Antibody swaps against Helicobacter putative Fe(2+) transport protein A

The target is putative Fe(2+) transport protein A from Helicobacter.

Target sequence: MTLNEAIKDKVYEIVEIANCDEALKKRFLSFGIHEGVQCILLHYSMKKATLSVKINRIQVALRSHEAQYLVIKESV

Starting Fv, numbered sequentially along each chain: VH: QVQLVQSGAEVKKPGASVKVSCKASGYTFTDDAMEWVRQAPRQGLEWMGEIFPKTGTTRLNQKFKDRVTMTRDTSTSTVYMELSSLRSEDTAVYYCARDYTLIPMAYWGQGTLVTVSS VL: DIVMTQTPLSLSVTPGQPASISCRSSQSLRDGDVIHMLYWYLHKPGQPPQLLIYEVSNRASGVPDRFSGSGSGTDFTLKISRVEAEDVGVYYCMQAGPNTLTFGGGTKVEIK

Predicted complex (target, then binder):
């Protein structure tokens, strides 16, 4: 599943950064996003255009099209 | 139930290395990053770096980058911090601390005193 | 690099009186799409440090409601509404960035 499909306030782990362009990959790396990092969806905007996410100990605003490249699983 | 048990106090000479261990129990070892923090006498807390036990990935304070190595052994649920080329100013209590659900340093080990003296 | 500055360096308080500790960052902790989170830790004598407040204003488990955190941007405050003897220790703020964690210099709280 991708971060777009996350349930609010549930803990997930990033298992893959899907094929995305280099600019977006650089942006994810600047946030410290990599495989094994935990994330929590805090809030969807109206119509789910933007996500507020706690990821890698920071809070980040991601657009829905950015979040689709982050493959997640439930944290056990 | 969460426990972080660190190795015992060490006395070292300048130029030596020290390796401090931190054994985790009471949670899934690979779920959360482990931080290392030290406190020199009459000084504040200083973050040294972190390790993600699942992958072994580390992020280090640039001050220590050339002298610190962080590793883990997932079979024993143990992380290690090794500081090389010791100086007298490295005398400090060294702590491991576990993140919890993206909250840094939510649980702390008991600390390990490292004394560097001639 | 973000520098965290705490004031005062020490604080002597009569039991039952309020206390306030300031933490100021050299740069805004809100940076475009990213918010660096702010934490408070208490280092009591003879114990390891303990988490007190996470993400600016949330009390950690077991922390009494006389502790409260607030702030945004560059200015953050920890308040103790009624100081008790068990509150003695050194209080540290800490900012969490994507690649670094940075402590403030600490504020020692004593009972008068």

All structures and binding effects described here are computed, and none is measured.

1. Gain, loss or no change from VL M37A? Prediction: gain. In CDR-L1, the methionine only grazes target R57 and Q59. Alanine keeps a faint contact with R57, and VH L102 now rests against that arginine too. Trimming a long side chain that contributes little may let its neighbours settle around R57. This candidate becomes the incumbent, the best design so far and the base for the next swap.

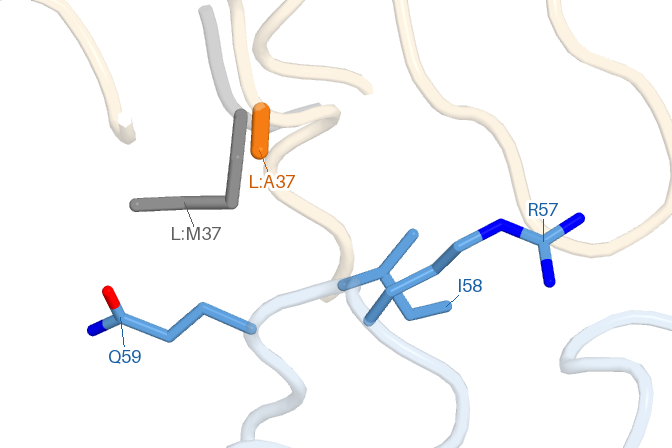
VL M37A beside target R57, I58 and Q59, with the old side chain in gray, the new one in orange and target residues in blue. Dashes in these pictures mark polar contacts in a single prediction; the text counts only contacts that most of the models share.

2. Is VH R59L a neutral change as far as binding goes? Prediction: no, it's detrimental. This CDR-H2 arginine hydrogen-bonds to target H34, N56 and the backbone of G32. Leucine can make none of these bonds and merely brushes target R57, while VH T101, VH L102 and VL P98 also lose contacts. The bonds appear to be worth more than relief from the like charge of nearby target R57. The incumbent stays.

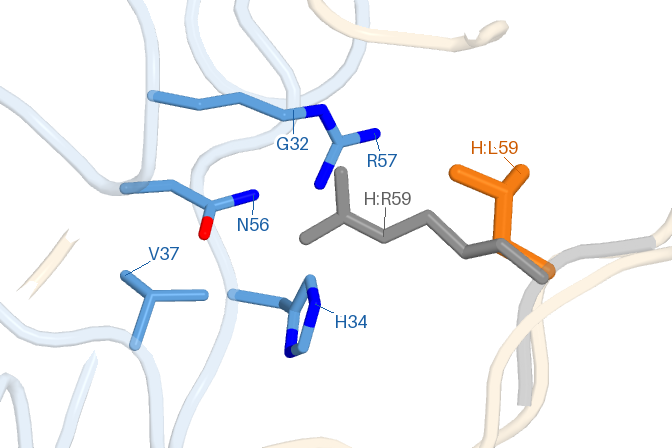
VH R59L with target G32, H34, N56 and R57.

3. Imagine a candidate that differs from the incumbent only by VH T57I. How would its affinity compare? Prediction: higher affinity. Both side chains lie against target H34 from CDR-H2, so no new partner explains the gain. Isoleucine is larger and less polar, and plausibly covers the histidine ring better. The swap is carried forward.

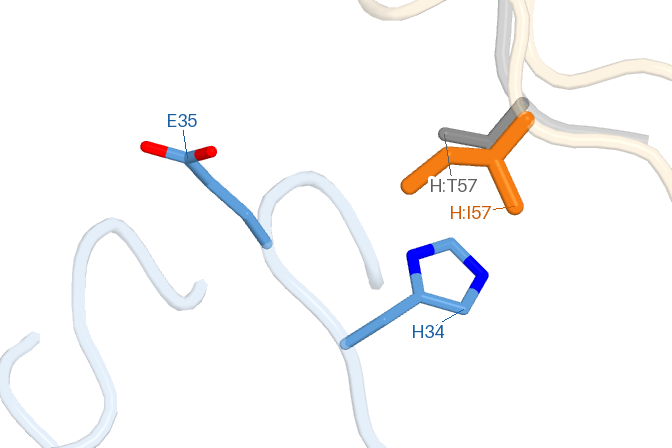
VH T57I next to target H34 and E35.

4. Say we engineer VL G97E and VL P98A into the binder. Gain, loss, or no real change? Prediction: a large loss. In the incumbent's CDR-L3, G97 skims target R57 and I58, while P98 sits against S30, F31 and I58 and hydrogen-bonds through its backbone to N56. The candidate cannot be placed reliably on the target, so its contacts are unknown. Glycine and proline both strongly influence loop shape, and either swap could be responsible. Neither is kept.

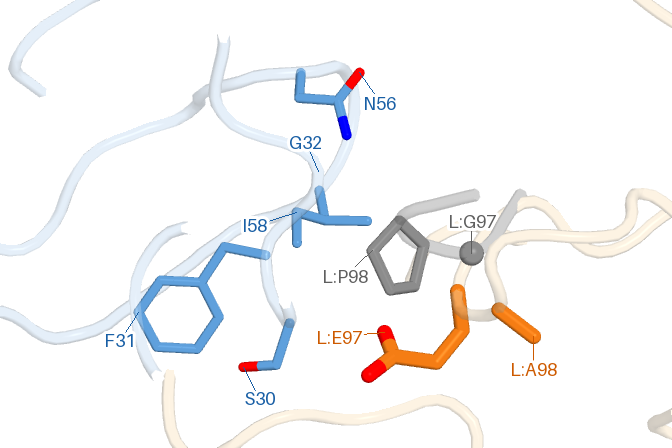
VL G97E and P98A laid onto the incumbent's pose, near target S30, F31, N56 and I58.

5. Do VH F52W and VH P104V together leave binding increased, decreased or unchanged? Prediction: increased. In CDR-H2, tryptophan meets target H34 and V37 as phenylalanine does, but with a broader ring. In CDR-H3, valine reaches target R57, where proline has no steady contact. The added packing seems to outweigh losing the VH R59 bond to target H34 and the VL P98 contact with target S30, though the credit cannot be divided. Both swaps join the incumbent.

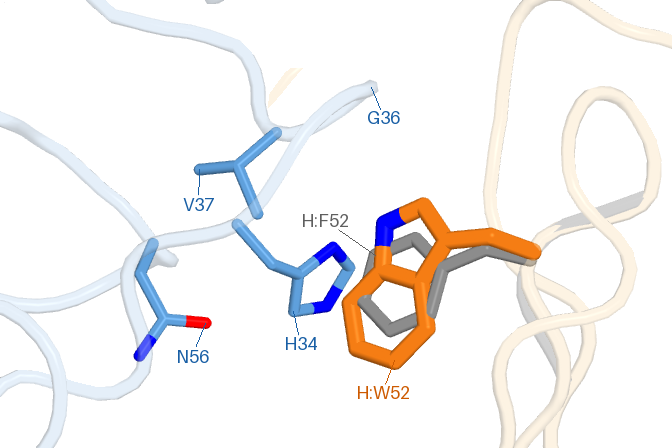
VH F52W with target H34, G36, V37 and N56.

6. Gain, loss or no change from VH T55Y plus VL V34I? Prediction: essentially no change. The CDR-H2 tyrosine retains threonine's contact with target E35, extends to G36 and hydrogen-bonds to E13, but VH K54 stops packing against E13. In CDR-L1, isoleucine touches target F31 and I58 just as valine does. The swaps may each be neutral or may cancel out, and the incumbent stands.

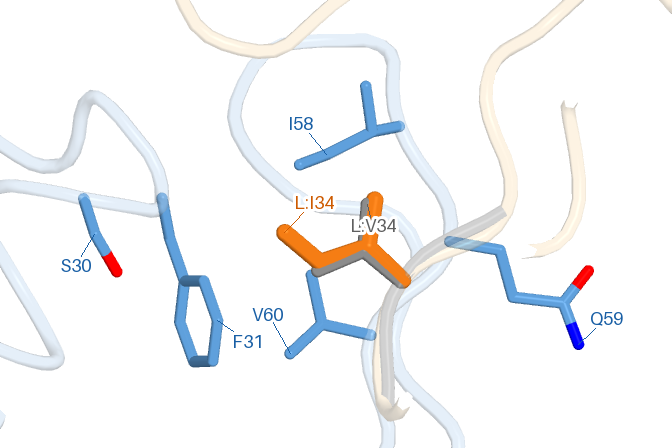
VL V34I among target F31, I58, Q59 and V60.

7. Is VL I35P neutral for binding? Prediction: no, it's severely detrimental. In CDR-L1, I35 leans on Q59 in a target strand, and their backbones share a hydrogen bond. No trustworthy bound arrangement emerges for the candidate. Proline lacks an amide hydrogen and restricts the backbone, so it probably disrupts this pairing. The swap is dropped.

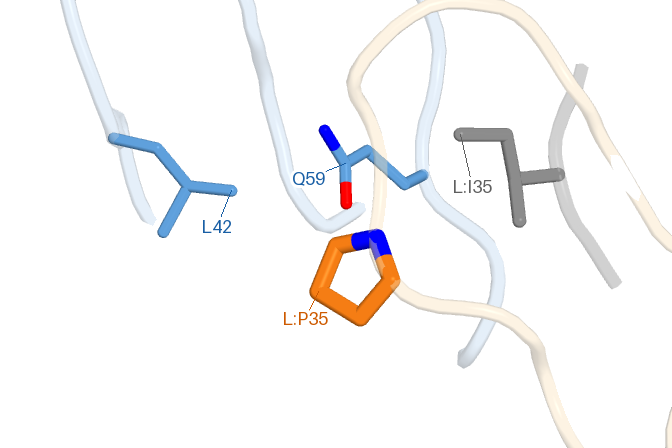
VL I35P laid onto the incumbent's pose, with target L42 and Q59.

8. Picture the incumbent with VH T101Y and VL V34W. How would its affinity compare? Prediction: much lower affinity. In CDR-H3, threonine's packing against target V11 gives way to glancing tyrosine contacts with V11, Q38 and V76. The tryptophan keeps target F31 and I58 and adds V60, but neighbouring VL D33 no longer packs against target A61. Either ring may be too bulky for its site, and both swaps are discarded.

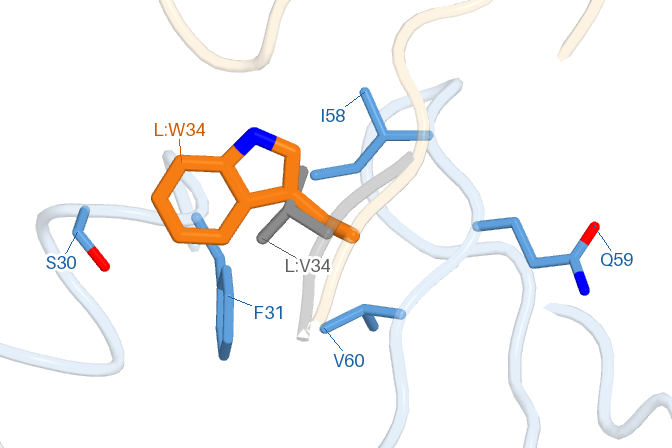
VL V34W with target F31, I58, Q59 and V60.

9. Say we put VL P98V into the binder. Gain, loss, or no real change? Prediction: a large loss. Valine still meets target F31 and I58, but its backbone hydrogen bond goes to R57 instead of N56. VL A96 gains contact with R57, while VH W52, T55 and L102 lose their contacts with target V37, E35 and R57, respectively. Such scattered changes suggest that proline's ring helps set how the whole Fv sits. The incumbent keeps it.

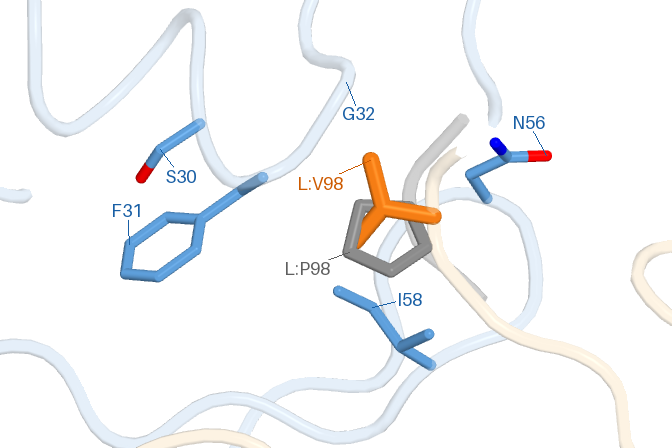
VL P98V beside target F31, N56 and I58.

10. With VL H36K and VL G97W, is binding increased, decreased or unchanged? Prediction: sharply decreased. Locally little differs: CDR-L1 position 36 still just grazes target I58, and position 97 keeps its backbone bond to target R57. Elsewhere VL V34 and P98 gain contacts, while VH R59, T101 and L102 lose theirs with target N56, V11 and R57. The Fv may shift at the expense of VH, though neither swap can be singled out. Both are set aside.

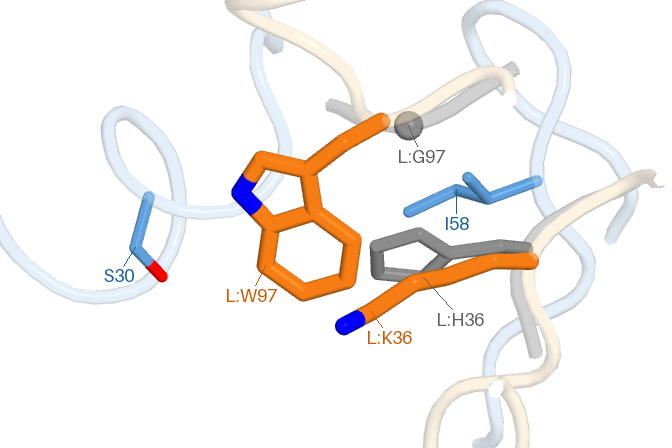
VL H36K and G97W near target S30 and I58.

11. Gain, loss or no change from VL G97I? Prediction: a large loss. The glycine hydrogen-bonds through its backbone to target R57, whereas the isoleucine candidate has no dependable placement on the target. This swap isolates position 97, and it agrees with the glutamate and tryptophan candidates. The loop probably needs glycine's backbone freedom or its lack of a side chain. G97 stays.

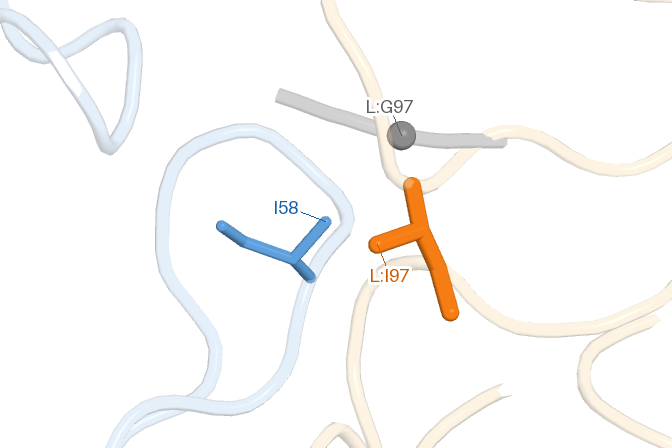
VL G97I laid onto the incumbent's pose, beside target I58.

12. Is VH R59W a neutral swap? Prediction: no, it's detrimental. Tryptophan lies against target H34 but gives up arginine's hydrogen bonds to N56 and the G32 backbone. New contacts form around target N56 and R57, while VH K54, T55 and L102 each lose some packing. As with leucine, hydrophobic surface seems a poor substitute for a long hydrogen-bond donor. The incumbent holds.

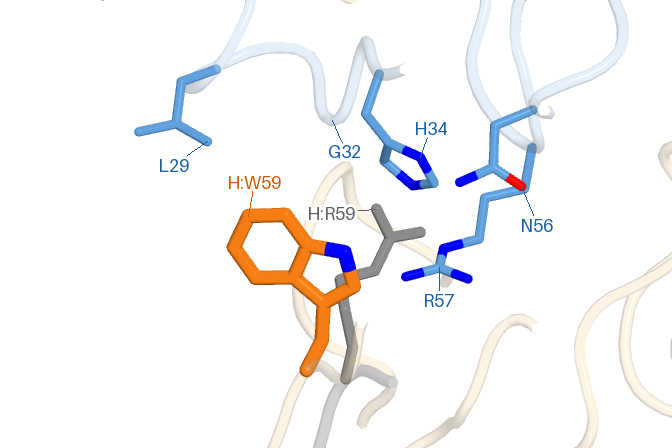
VH R59W with target G32, H34, N56 and R57.

13. Imagine changing only VL V34Y and VL T100E. How would affinity compare with the incumbent's? Prediction: much lower affinity. Tyrosine adds target V60 to valine's contacts with F31 and I58, and VL D33 shifts its packing from target A61 to F31. In CDR-L3, position 100 hardly reaches target R57 with either side chain. The resemblance to V34W hints at crowding by the ring, but this pair alone cannot establish that. Neither swap is kept.

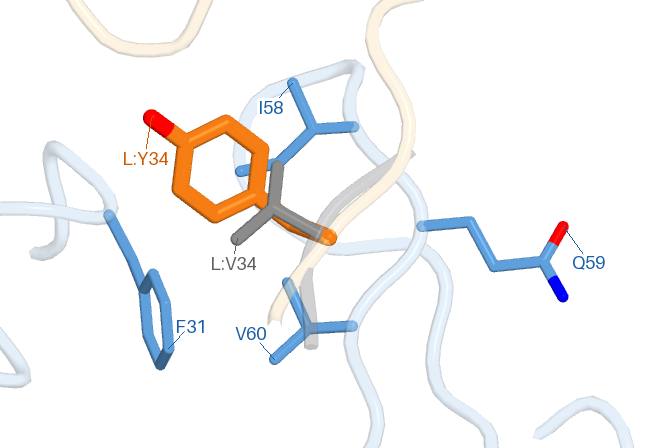
VL V34Y among target F31, I58, Q59 and V60.

14. Say we introduce VL T100E by itself. Gain, loss, or no real change? Prediction: no real change. Like threonine, glutamate only brushes target R57, and it forms no salt bridge. VH T55 loses its contact with target E35 at no evident cost. This points to V34Y as the likely source of the previous candidate's loss. The incumbent remains.

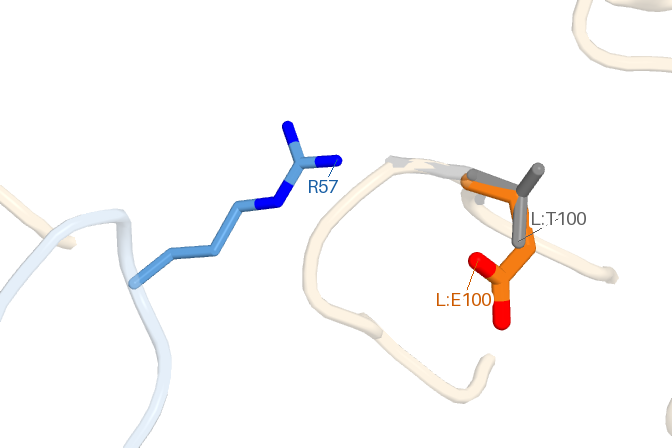
VL T100E near target R57.

15. Does VL P98F leave binding increased, decreased or unchanged? Prediction: greatly decreased. Phenylalanine covers target S30, F31 and G32 but leaves I58, and the backbone bond again moves from N56 to R57. VH E35 loses its salt bridge to target R57, and VH R59 loses its bonds to target G32 and N56. Since both a small and a large hydrophobic replacement fare badly, proline's geometry is probably what matters. The swap is rejected.

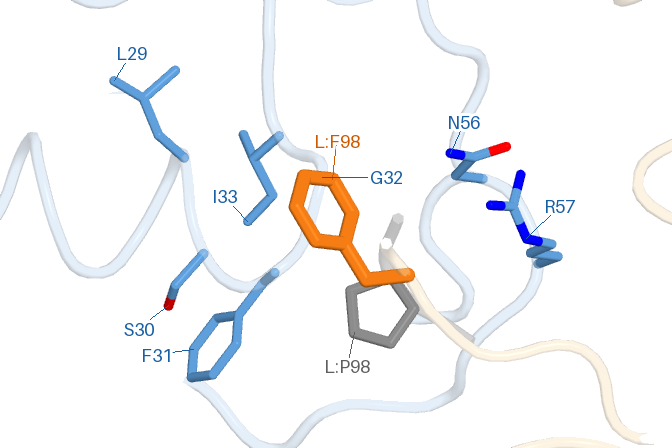
VL P98F with target S30, F31, G32, N56 and R57.

16. Gain, loss or no change from VH V104D? Prediction: loss. Aspartate keeps valine's contact with target R57 and adds a salt bridge to it, and VH D99 gains one too. However, the hydrogen bonds from VH R59 to target N56 and from VL G97 to target R57 disappear. Because VH E35 and E50 already pair with that arginine, burying another acid may cost more than it returns. Valine stays.

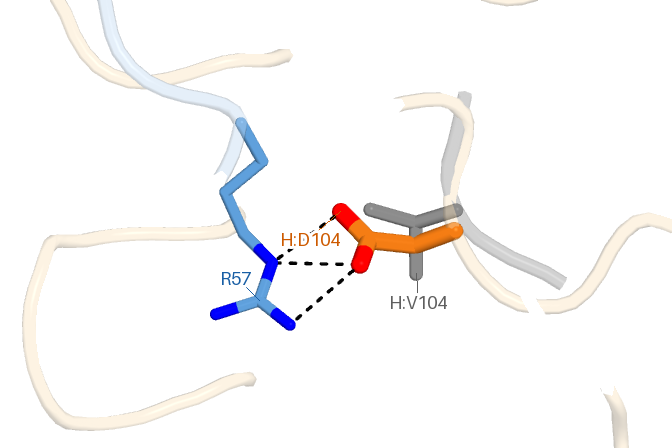
VH V104D beside target R57.

17. Is VH T55N neutral as far as binding goes? Prediction: yes, neutral. Threonine rests against target E35, while asparagine hydrogen-bonds to that residue's backbone. The trade appears about even, and the incumbent is retained.

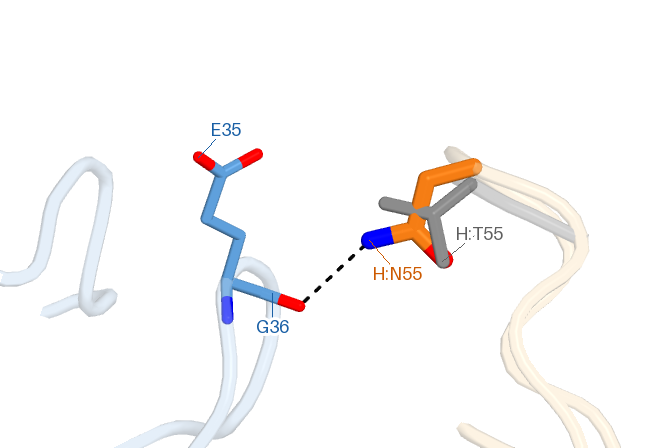
VH T55N next to target E35 and G36.

The best design overall is candidate 5, which carries VL M37A with VH F52W, T57I and P104V. It is predicted to bind far better than the starting Fv, and its interface is modelled with confidence.

Final sequence: VH: QVQLVQSGAEVKKPGASVKVSCKASGYTFTDDAMEWVRQAPRQGLEWMGEIWPKTGITRLNQKFKDRVTMTRDTSTSTVYMELSSLRSEDTAVYYCARDYTLIVMAYWGQGTLVTVSS VL: DIVMTQTPLSLSVTPGQPASISCRSSQSLRDGDVIHALYWYLHKPGQPPQLLIYEVSNRASGVPDRFSGSGSGTDFTLKISRVEAEDVGVYYCMQAGPNTLTFGGGTKVEIK

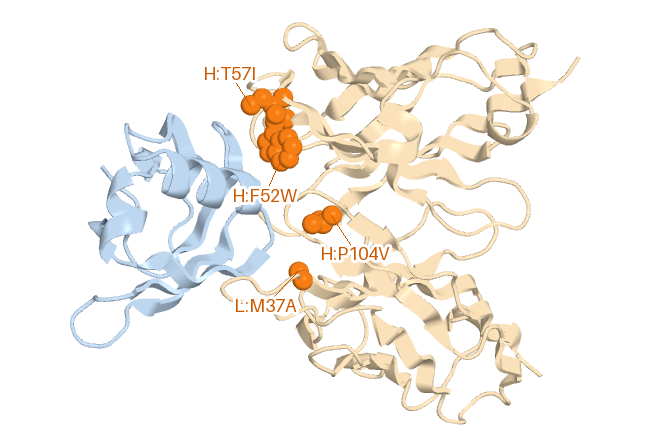
The whole final complex, with the target in pale blue, the binder in pale orange and side chains that differ from the start as orange spheres.

What does this target want from a binder? The predictions favor enclosing target R57 with both charge and nonpolar packing. VH E35 and E50 supply the salt bridges, VL G97 supplies a backbone hydrogen bond, and VH L102, VH V104 and VL L101 pack around it. Nearby, alanine is preferred to methionine at VL 37.

In CDR-H2, they favor substantial hydrophobic side chains against target H34: isoleucine at VH 57 and tryptophan at VH 52, the latter assessed only alongside V104. VH 59 does best as arginine, bonding to target G32 and N56, while VH 55 appears tolerant. Salt bridges link VH K54 to target E13, VL D33 to target R27 and VL E55 to target K54, although no swap tests them directly.

Around target F31 and I58, the predictions favor a compact aliphatic residue at VL 34, the glycine and proline at VL 97 and 98, and a backbone at VL 35 that can pair with target Q59. They argue against proline at VL 35, hydrophobic replacements for VH R59, an extra acid at VH 104 and, less directly, aromatic rings at VL 34. An added contact is no assurance of better predicted binding when existing ones are displaced.